Substitutions in a minibinder against UPF0251 protein US54_C0010G0013

The target is the bacterial UPF0251 protein US54_C0010G0013.

Target sequence: MRPKLRRCLRFKPNVYYFKPQGIPLRQLEEVVILPDELEALKLYEVDGLDQKKAAVKMKISQPTFARILDSAIKKVVLAIIKGKSIRIEEK

Starting minibinder sequence: SSPADRRMAIILTLISILLIRLIRRGKATEAQVKRFIRSLRGYPAKFRRVVDVNVRAVEKAYREAKAAQ

The predicted pose of the binder on its target:
């Protein structure tokens, strides 16, 4: 006798990172966070680096970092306010 | 845990930090906060620790912002 426990997934594993509960993913508008936007958000918001230090780590100018960060924050804020899904684009 | 799981944990924390910022600025409604919390609690059990940490942080920020009004 061969004991086997198998679990069927009833949701899409790891295809989105934020989703309003109760609405199927295919019915939600989507905001896409680009790889450099996610890195900028992590360095600034999670790691707590100031923009100058974060830009050095990304090997870009501080003005370029500021534009990427601003775009990323606006996208996440829009998704929170309007109840959109957030997908993080893979490289 | 897998690299994908670690990436998800960072993202859940990041999104929570940004919501907390909105709460402290008075730019998040109670409905938006409650919807966000429900969304976090819908994640698989392997993320329970990071979900619990972030739900508590969001709830704390909302209580503090409401009391300051």
């Amino acid at each position: 006798m061969r004991p086997k426990l198998r679990r069927c997934l009833r949701f899409k594993p790891n295809v989105y990172y934020f989703k309003p509960q109760g609405i199927p993913l295919r019915q939600l508008e989507e905001v896409v966070i680009l790889p450099d936007e996610l890195e900028a958000l992590k360095l600034y918001e999670v790691d707590g680096l100031d923009q100058k230090k974060a830009a050095v780590k990304m090997k870009i100018s501080q003005p370029t970092f500021a534009r990427i960060l601003d775009s990323a924050i606006k996208k996440v804020v829009l998704a929170i306010i309007k109840g959109k899904s957030i997908r993080i684009e893979e490289k | 845990s897998s690299p994908a799981d670690r990436r998800m944990a960072i993202i859940l924390t990041l999104i929570s930090i940004l919501l907390i910022r909105l709460i402290r600025r008075g730019k998040a409604t109670e409905a938006q906060v409650k919807r966000f919390i429900r969304s976090l609690r819908g994640y698989p059990a392997k993320f329970r620790r990071v979900v619990d940490v972030n739900v508590r942080a969001v709830e704390k920020a909302y209580r503090e912002a409401k009391a300051a009004q």

All structures and binding effects here are computed, and none has been tested by experiment.

1. Binder Ile10, in helix 1, rests against target Lys42 and is changed to Leu. The thing to know about this substitution is that it is predicted to strengthen the interaction. Leu10 keeps Lys42 and also reaches target Leu38 and Val46, probably because branching farther from the backbone suits this patch. The variant becomes the working design, the base for further substitutions.

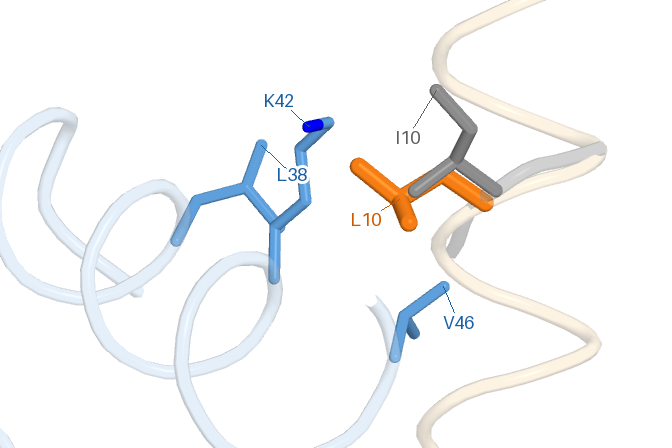
Ile10 to Leu, with the old side chain gray, the new one orange, and target Leu38, Lys42 and Val46 blue. Throughout, dashed lines are the polar contacts of just the one model drawn; only those that persist from model to model count as bonds in the text.

2. Ile15 to Gln alters a helix 1 residue that sits against target Phe18, Ile80 and Ile86. Built from the working design, this variant is predicted to be much the weaker binder. No reliable bound arrangement emerges, so there are no contacts to interpret. A polar amide is probably costly to bury among these hydrophobic residues, and Ile15 stays.

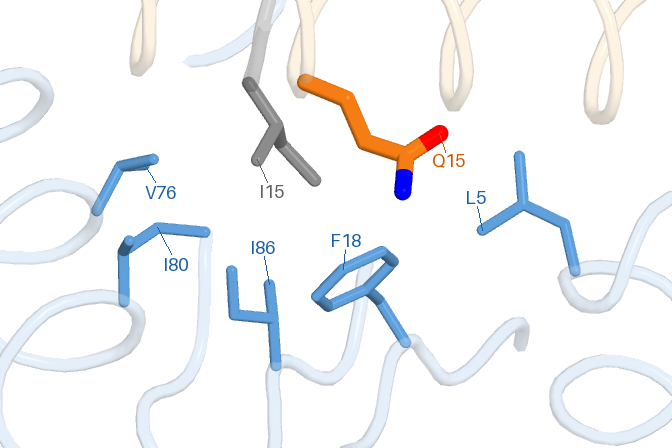
Ile15 to Gln, with target Leu5, Phe18, Val76, Ile80 and Ile86.

3. Leu22 to Pro replaces a helix 1 contact with target Val77. The modelled interaction suffers. Pro22 only grazes Val77, while binder Met8 shifts from target Tyr17 to Tyr16 and binder Leu40 meets target Phe18. Lost hydrophobic reach is a likely cause, and proline may also disturb the helix.

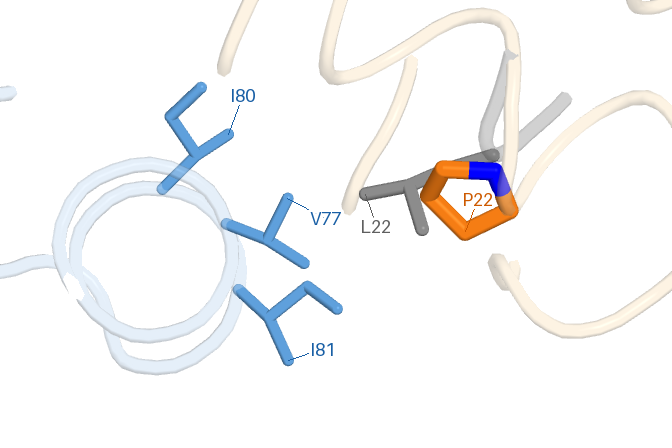
Leu22 to Pro, with target Val77, Ile80 and Ile81.

4. Leu14 to Met changes the helix 1 residue lying against target Leu41, Glu45 and Val46. Relative to the working design, it is predicted to disfavor complex formation. Met14 keeps Leu41 and Val46, loses Glu45, and adds target Leu38 and Lys42. Despite that wider reach, a flexible, unbranched chain may fit less snugly than leucine.

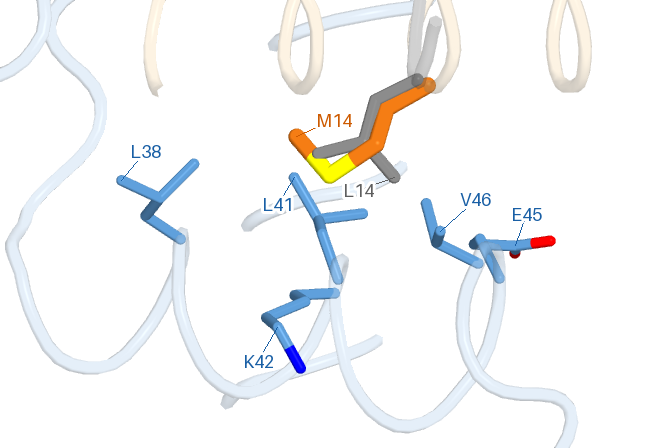
Leu14 to Met, with target Leu38, Leu41, Lys42, Glu45 and Val46.

5. Leu14 to Lys replaces the same binder leucine, beside target Leu41, Glu45 and Val46. This variant is expected to be a far weaker binder than the working design. It cannot be placed on the target with confidence. Lysine is unbranched like methionine, and burying its charge probably adds a penalty that nearby Glu45 cannot repay. Leu14 stays.

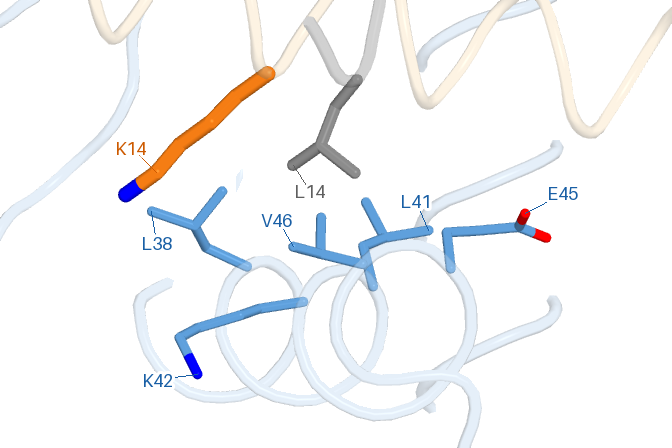
Leu14 to Lys, with target Leu38, Leu41, Lys42, Glu45 and Val46.

6. Leu22 to Asn returns to the helix 1 contact with target Val77. The main point is that it greatly weakens the predicted interaction. Asn22 merely brushes target Val77 and Ile81. Binder Leu40 gains target Phe18, but binder Met8 loses target Tyr17 and binder Ile15 loses target Ile80 and Ile86. As with proline, a shorter, less hydrophobic side chain seems a poor replacement, so Leu22 stays.

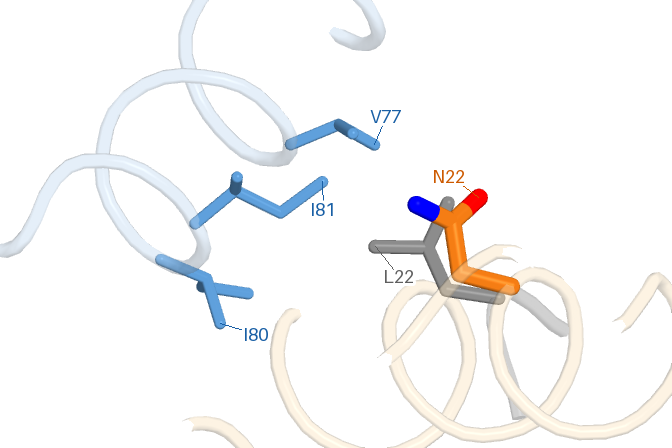
Leu22 to Asn, with target Val77, Ile80 and Ile81.

7. Gln32 to Phe changes a helix 2 residue that hydrogen bonds to the backbone of target Ile81. Made from the working design, the variant is computed to bind much more weakly. Phe32 leans on target Ile80, but its ring cannot supply the hydrogen bond, and the new packing apparently does not compensate. Gln32 is retained.

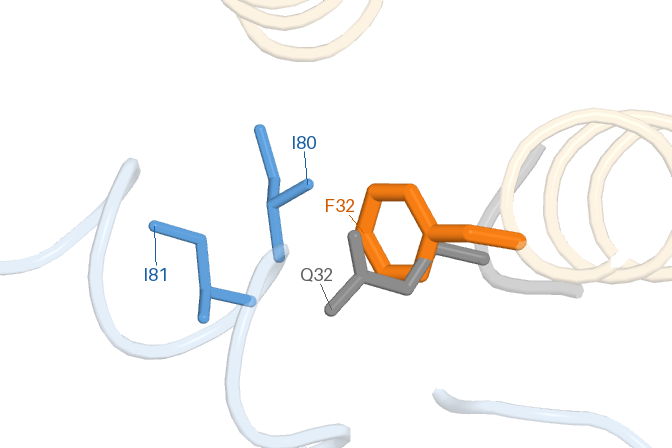
Gln32 to Phe, with target Ile80 and Ile81.

8. Ile17 to Phe enlarges a helix 1 residue that only skims target Glu45 and Val46. The predicted interaction suffers badly. Phe17 packs against both, yet binder Gln32 loses its hydrogen bond to target Ile81 and binder Met8 moves from target Tyr17 to Tyr16. A bulky ring here may nudge the whole binder out of position.

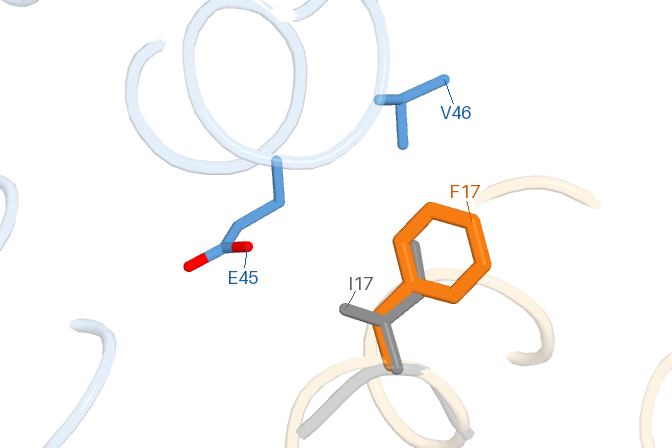
Ile17 to Phe, with target Glu45 and Val46.

9. Ile17 to His puts a smaller, polar ring at that same light contact with target Glu45 and Val46. Compared with the working design, it seems to disfavor the modelled complex. His17 hydrogen bonds to the Glu45 backbone, and binder Met8 again trades target Tyr17 for Tyr16. Both rings appear to fit less well than isoleucine, which stays.

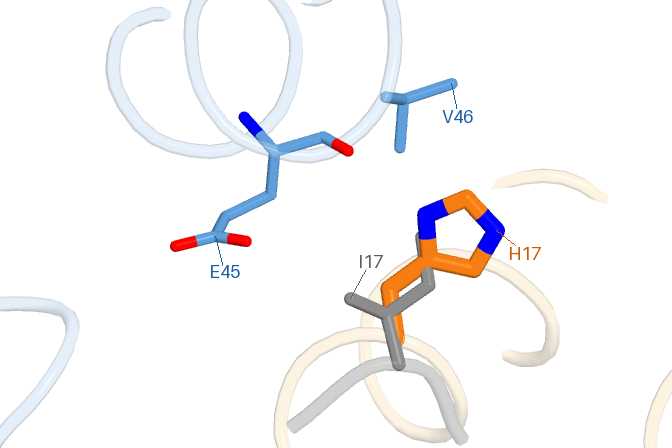
Ile17 to His, with target Glu45 and Val46.

10. Ile11 to Leu reshapes a helix 1 residue touching target Tyr17 and Ile88. As a variant of the working design, it is predicted to be a far stronger binder. Leu11 leaves Tyr17 and lies against target Ile86 and Ile88. Binder Arg7 and Met8 gain target Leu38 and Tyr16, respectively, and binder Arg35 hydrogen bonds to the backbone of target Gln21. Leucine's shape and preference for helices may seat the binder better. Leu11 joins Leu10 in the working design.

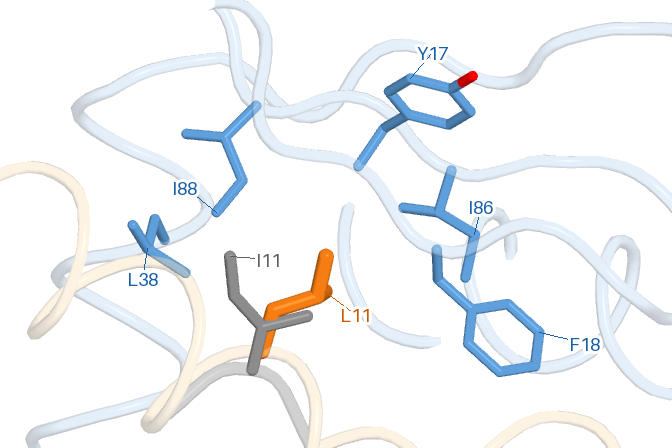
Ile11 to Leu, with target Tyr17, Phe18, Leu38, Ile86 and Ile88.

11. Tyr43 to Met changes a binder loop residue that contacts target Phe18 and hydrogen bonds to the target backbone at Tyr17 and Lys19. What matters here is that the computed interaction strengthens. Met43 keeps only Phe18, while binder Leu11, Leu12 and Gln32 gain packing on target Leu38, Phe18 and Ile81, respectively. Binder Ala4, Ile15 and Leu18 lose target Tyr16, Ile80 and Ile73, in that order. These mixed changes give no clear explanation, though a flexible chain may let the surfaces settle. Met43 is carried forward.

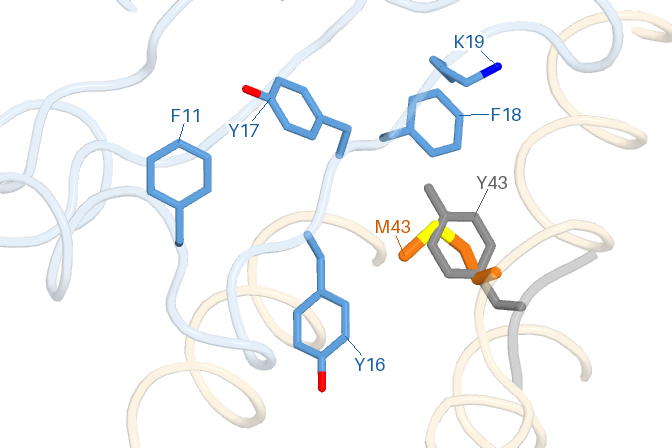
Tyr43 to Met, with target Phe11, Tyr16, Tyr17, Phe18 and Lys19.

12. Asp5 to Pro, early in helix 1, replaces a residue that both touches and hydrogen bonds to target Tyr16. The predicted interaction is essentially unaffected. Pro5 keeps the packing, and binder Met43 and Lys46 settle against target Tyr17 and Tyr16, respectively, perhaps offsetting the lost bond. Proline is also often tolerated where a helix begins. The working design keeps Asp5.

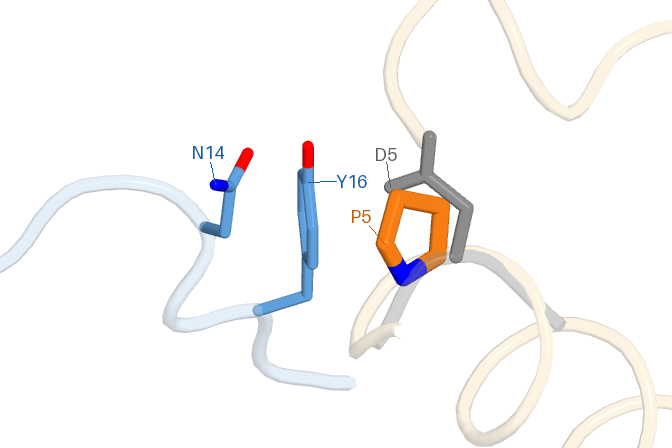
Asp5 to Pro, with target Asn14 and Tyr16.

13. Ala4 to Leu extends a helix 1 residue that hardly reaches target Asn14 and Glu90. Relative to the working design, predicted complex formation is about unchanged. Leu4 meets target Asn14, Tyr16 and Ile88, and binder Met8 gains target Phe18 and Ile88. However, binder Arg7 loses Ile88 and its salt bridge to target Glu90, so gains and losses may cancel. Ala4 stays.

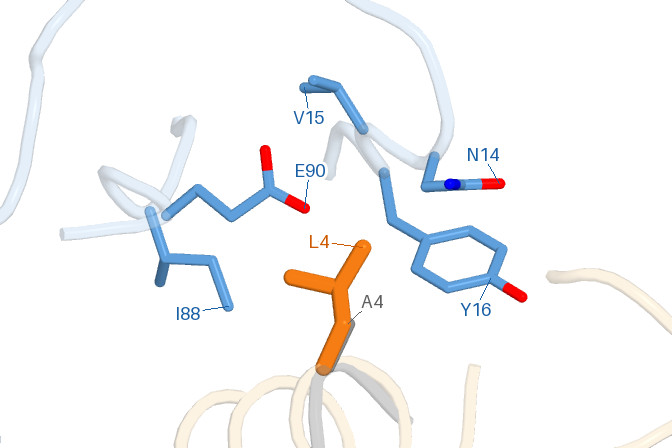
Ala4 to Leu, with target Asn14, Val15, Tyr16, Ile88 and Glu90.

14. Phe47 to Met removes a binder loop ring that lies against target Tyr16. Built from the working design, the variant is modelled as the weaker binder. Met47 makes no lasting target contact, and binder Leu11, Ile15 and Gln32 lose packing on target Leu38, Ile86 and Ile81, respectively. The aromatic pairing may steady the wider interface, and Phe47 is kept.

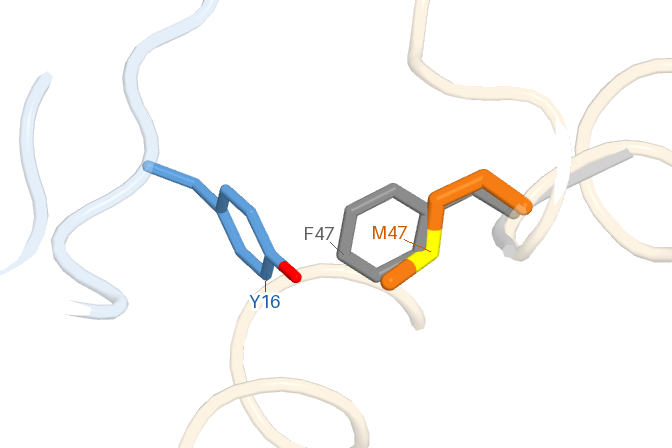
Phe47 to Met, with target Tyr16.

15. Leu12 to Ala trims a helix 1 contact with target Phe18. The computed interaction suffers. Ala12 has no stable hold on the target. Binder Ala4, Met8 and Ile15 gain contacts, but binder Leu11 loses target Leu38, and binder Pro44 and Lys46 lose their links to target Tyr16. A methyl group is probably too short to cover Phe18, so Leu12 remains.

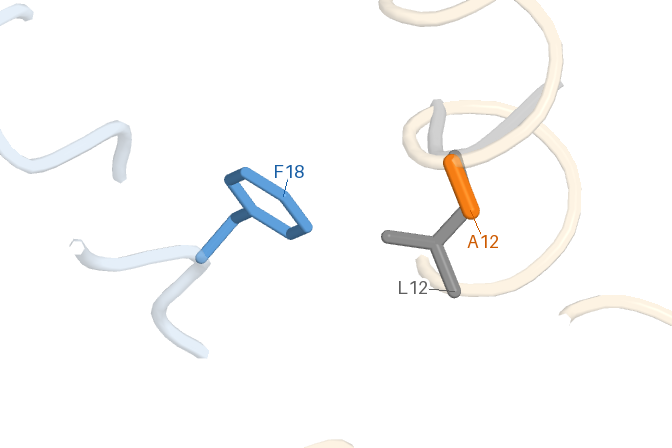
Leu12 to Ala, with target Phe18.

16. Arg21 to Lys changes the helix 1 residue that forms a salt bridge with target Glu45. The variant is predicted to bind about as well as the working design. Lys21 makes the same bridge, suggesting that either positive side chain serves. Arg21 is kept.

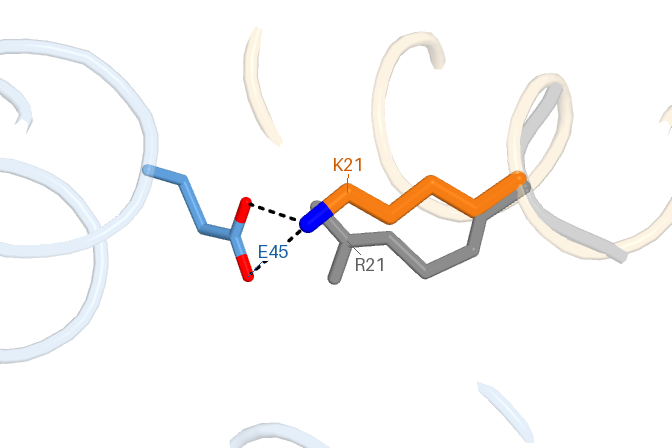
Arg21 to Lys, with target Glu45.

17. Leu19 to Tyr enlarges a helix 1 residue resting on target Ile80. The upshot is a weaker predicted interaction. Tyr19 still touches Ile80, and binder Met8, Ile15 and Leu18 gain packing. In helix 2, however, Gln32 loses both its hydrogen bond and its packing with target Ile81, and Arg35 loses target Pro20. The ring may push that helix aside, and Leu19 stays.

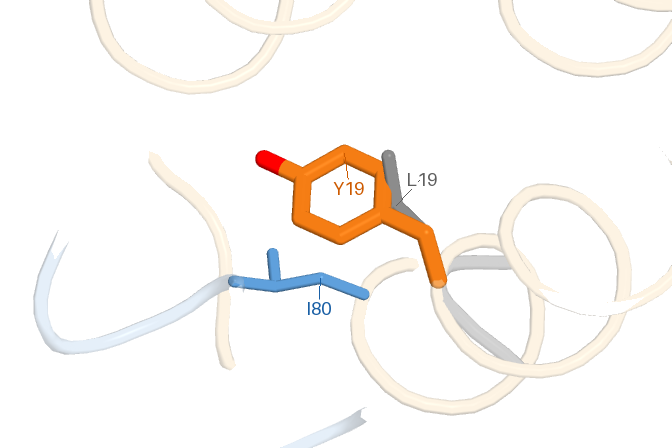
Leu19 to Tyr, with target Ile80.

The best design of the series combines Ile10 to Leu, Ile11 to Leu and Tyr43 to Met. It is predicted to bind far better than the start, and its interface is modelled with confidence.

Final sequence: SSPADRRMALLLTLISILLIRLIRRGKATEAQVKRFIRSLRGMPAKFRRVVDVNVRAVEKAYREAKAAQ

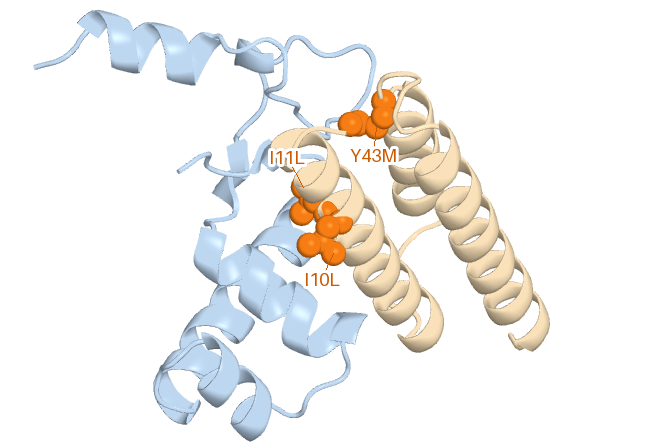
The final complex, with the target pale blue, the binder pale orange, and the substituted Leu10, Leu11 and Met43 side chains as orange spheres.

For this target, the predictions favor a helix 1 face of branched aliphatic side chains. Binder Leu10, Leu11 and Leu14 cover the surface around target Leu38, Lys42, Val46 and Ile88, while binder Ile15, Leu18, Leu19 and Leu22 cover target Val76, Val77, Ile80 and Ile86. Target Phe18 is surrounded by mostly hydrophobic binder residues, including Leu12, Ile15, Phe36, Leu40 and Met43, and target Tyr16 appears to prefer an aromatic partner at binder position 47.

Around that core, the favored design has binder Gln32, Arg35 and Ser39 hydrogen bonding to the target backbone, binder Arg7 paired with target Glu90, and a positive charge at binder position 21 facing target Glu45. Binder positions 4 and 5 tolerate the substitutions tried. On the binder, the predictions argue against polar residues at 14, 15 and 22, Met at 14 or 47, Pro at 22, Ala at 12, and rings at 17, 19 and 32, even where a ring makes a new local contact.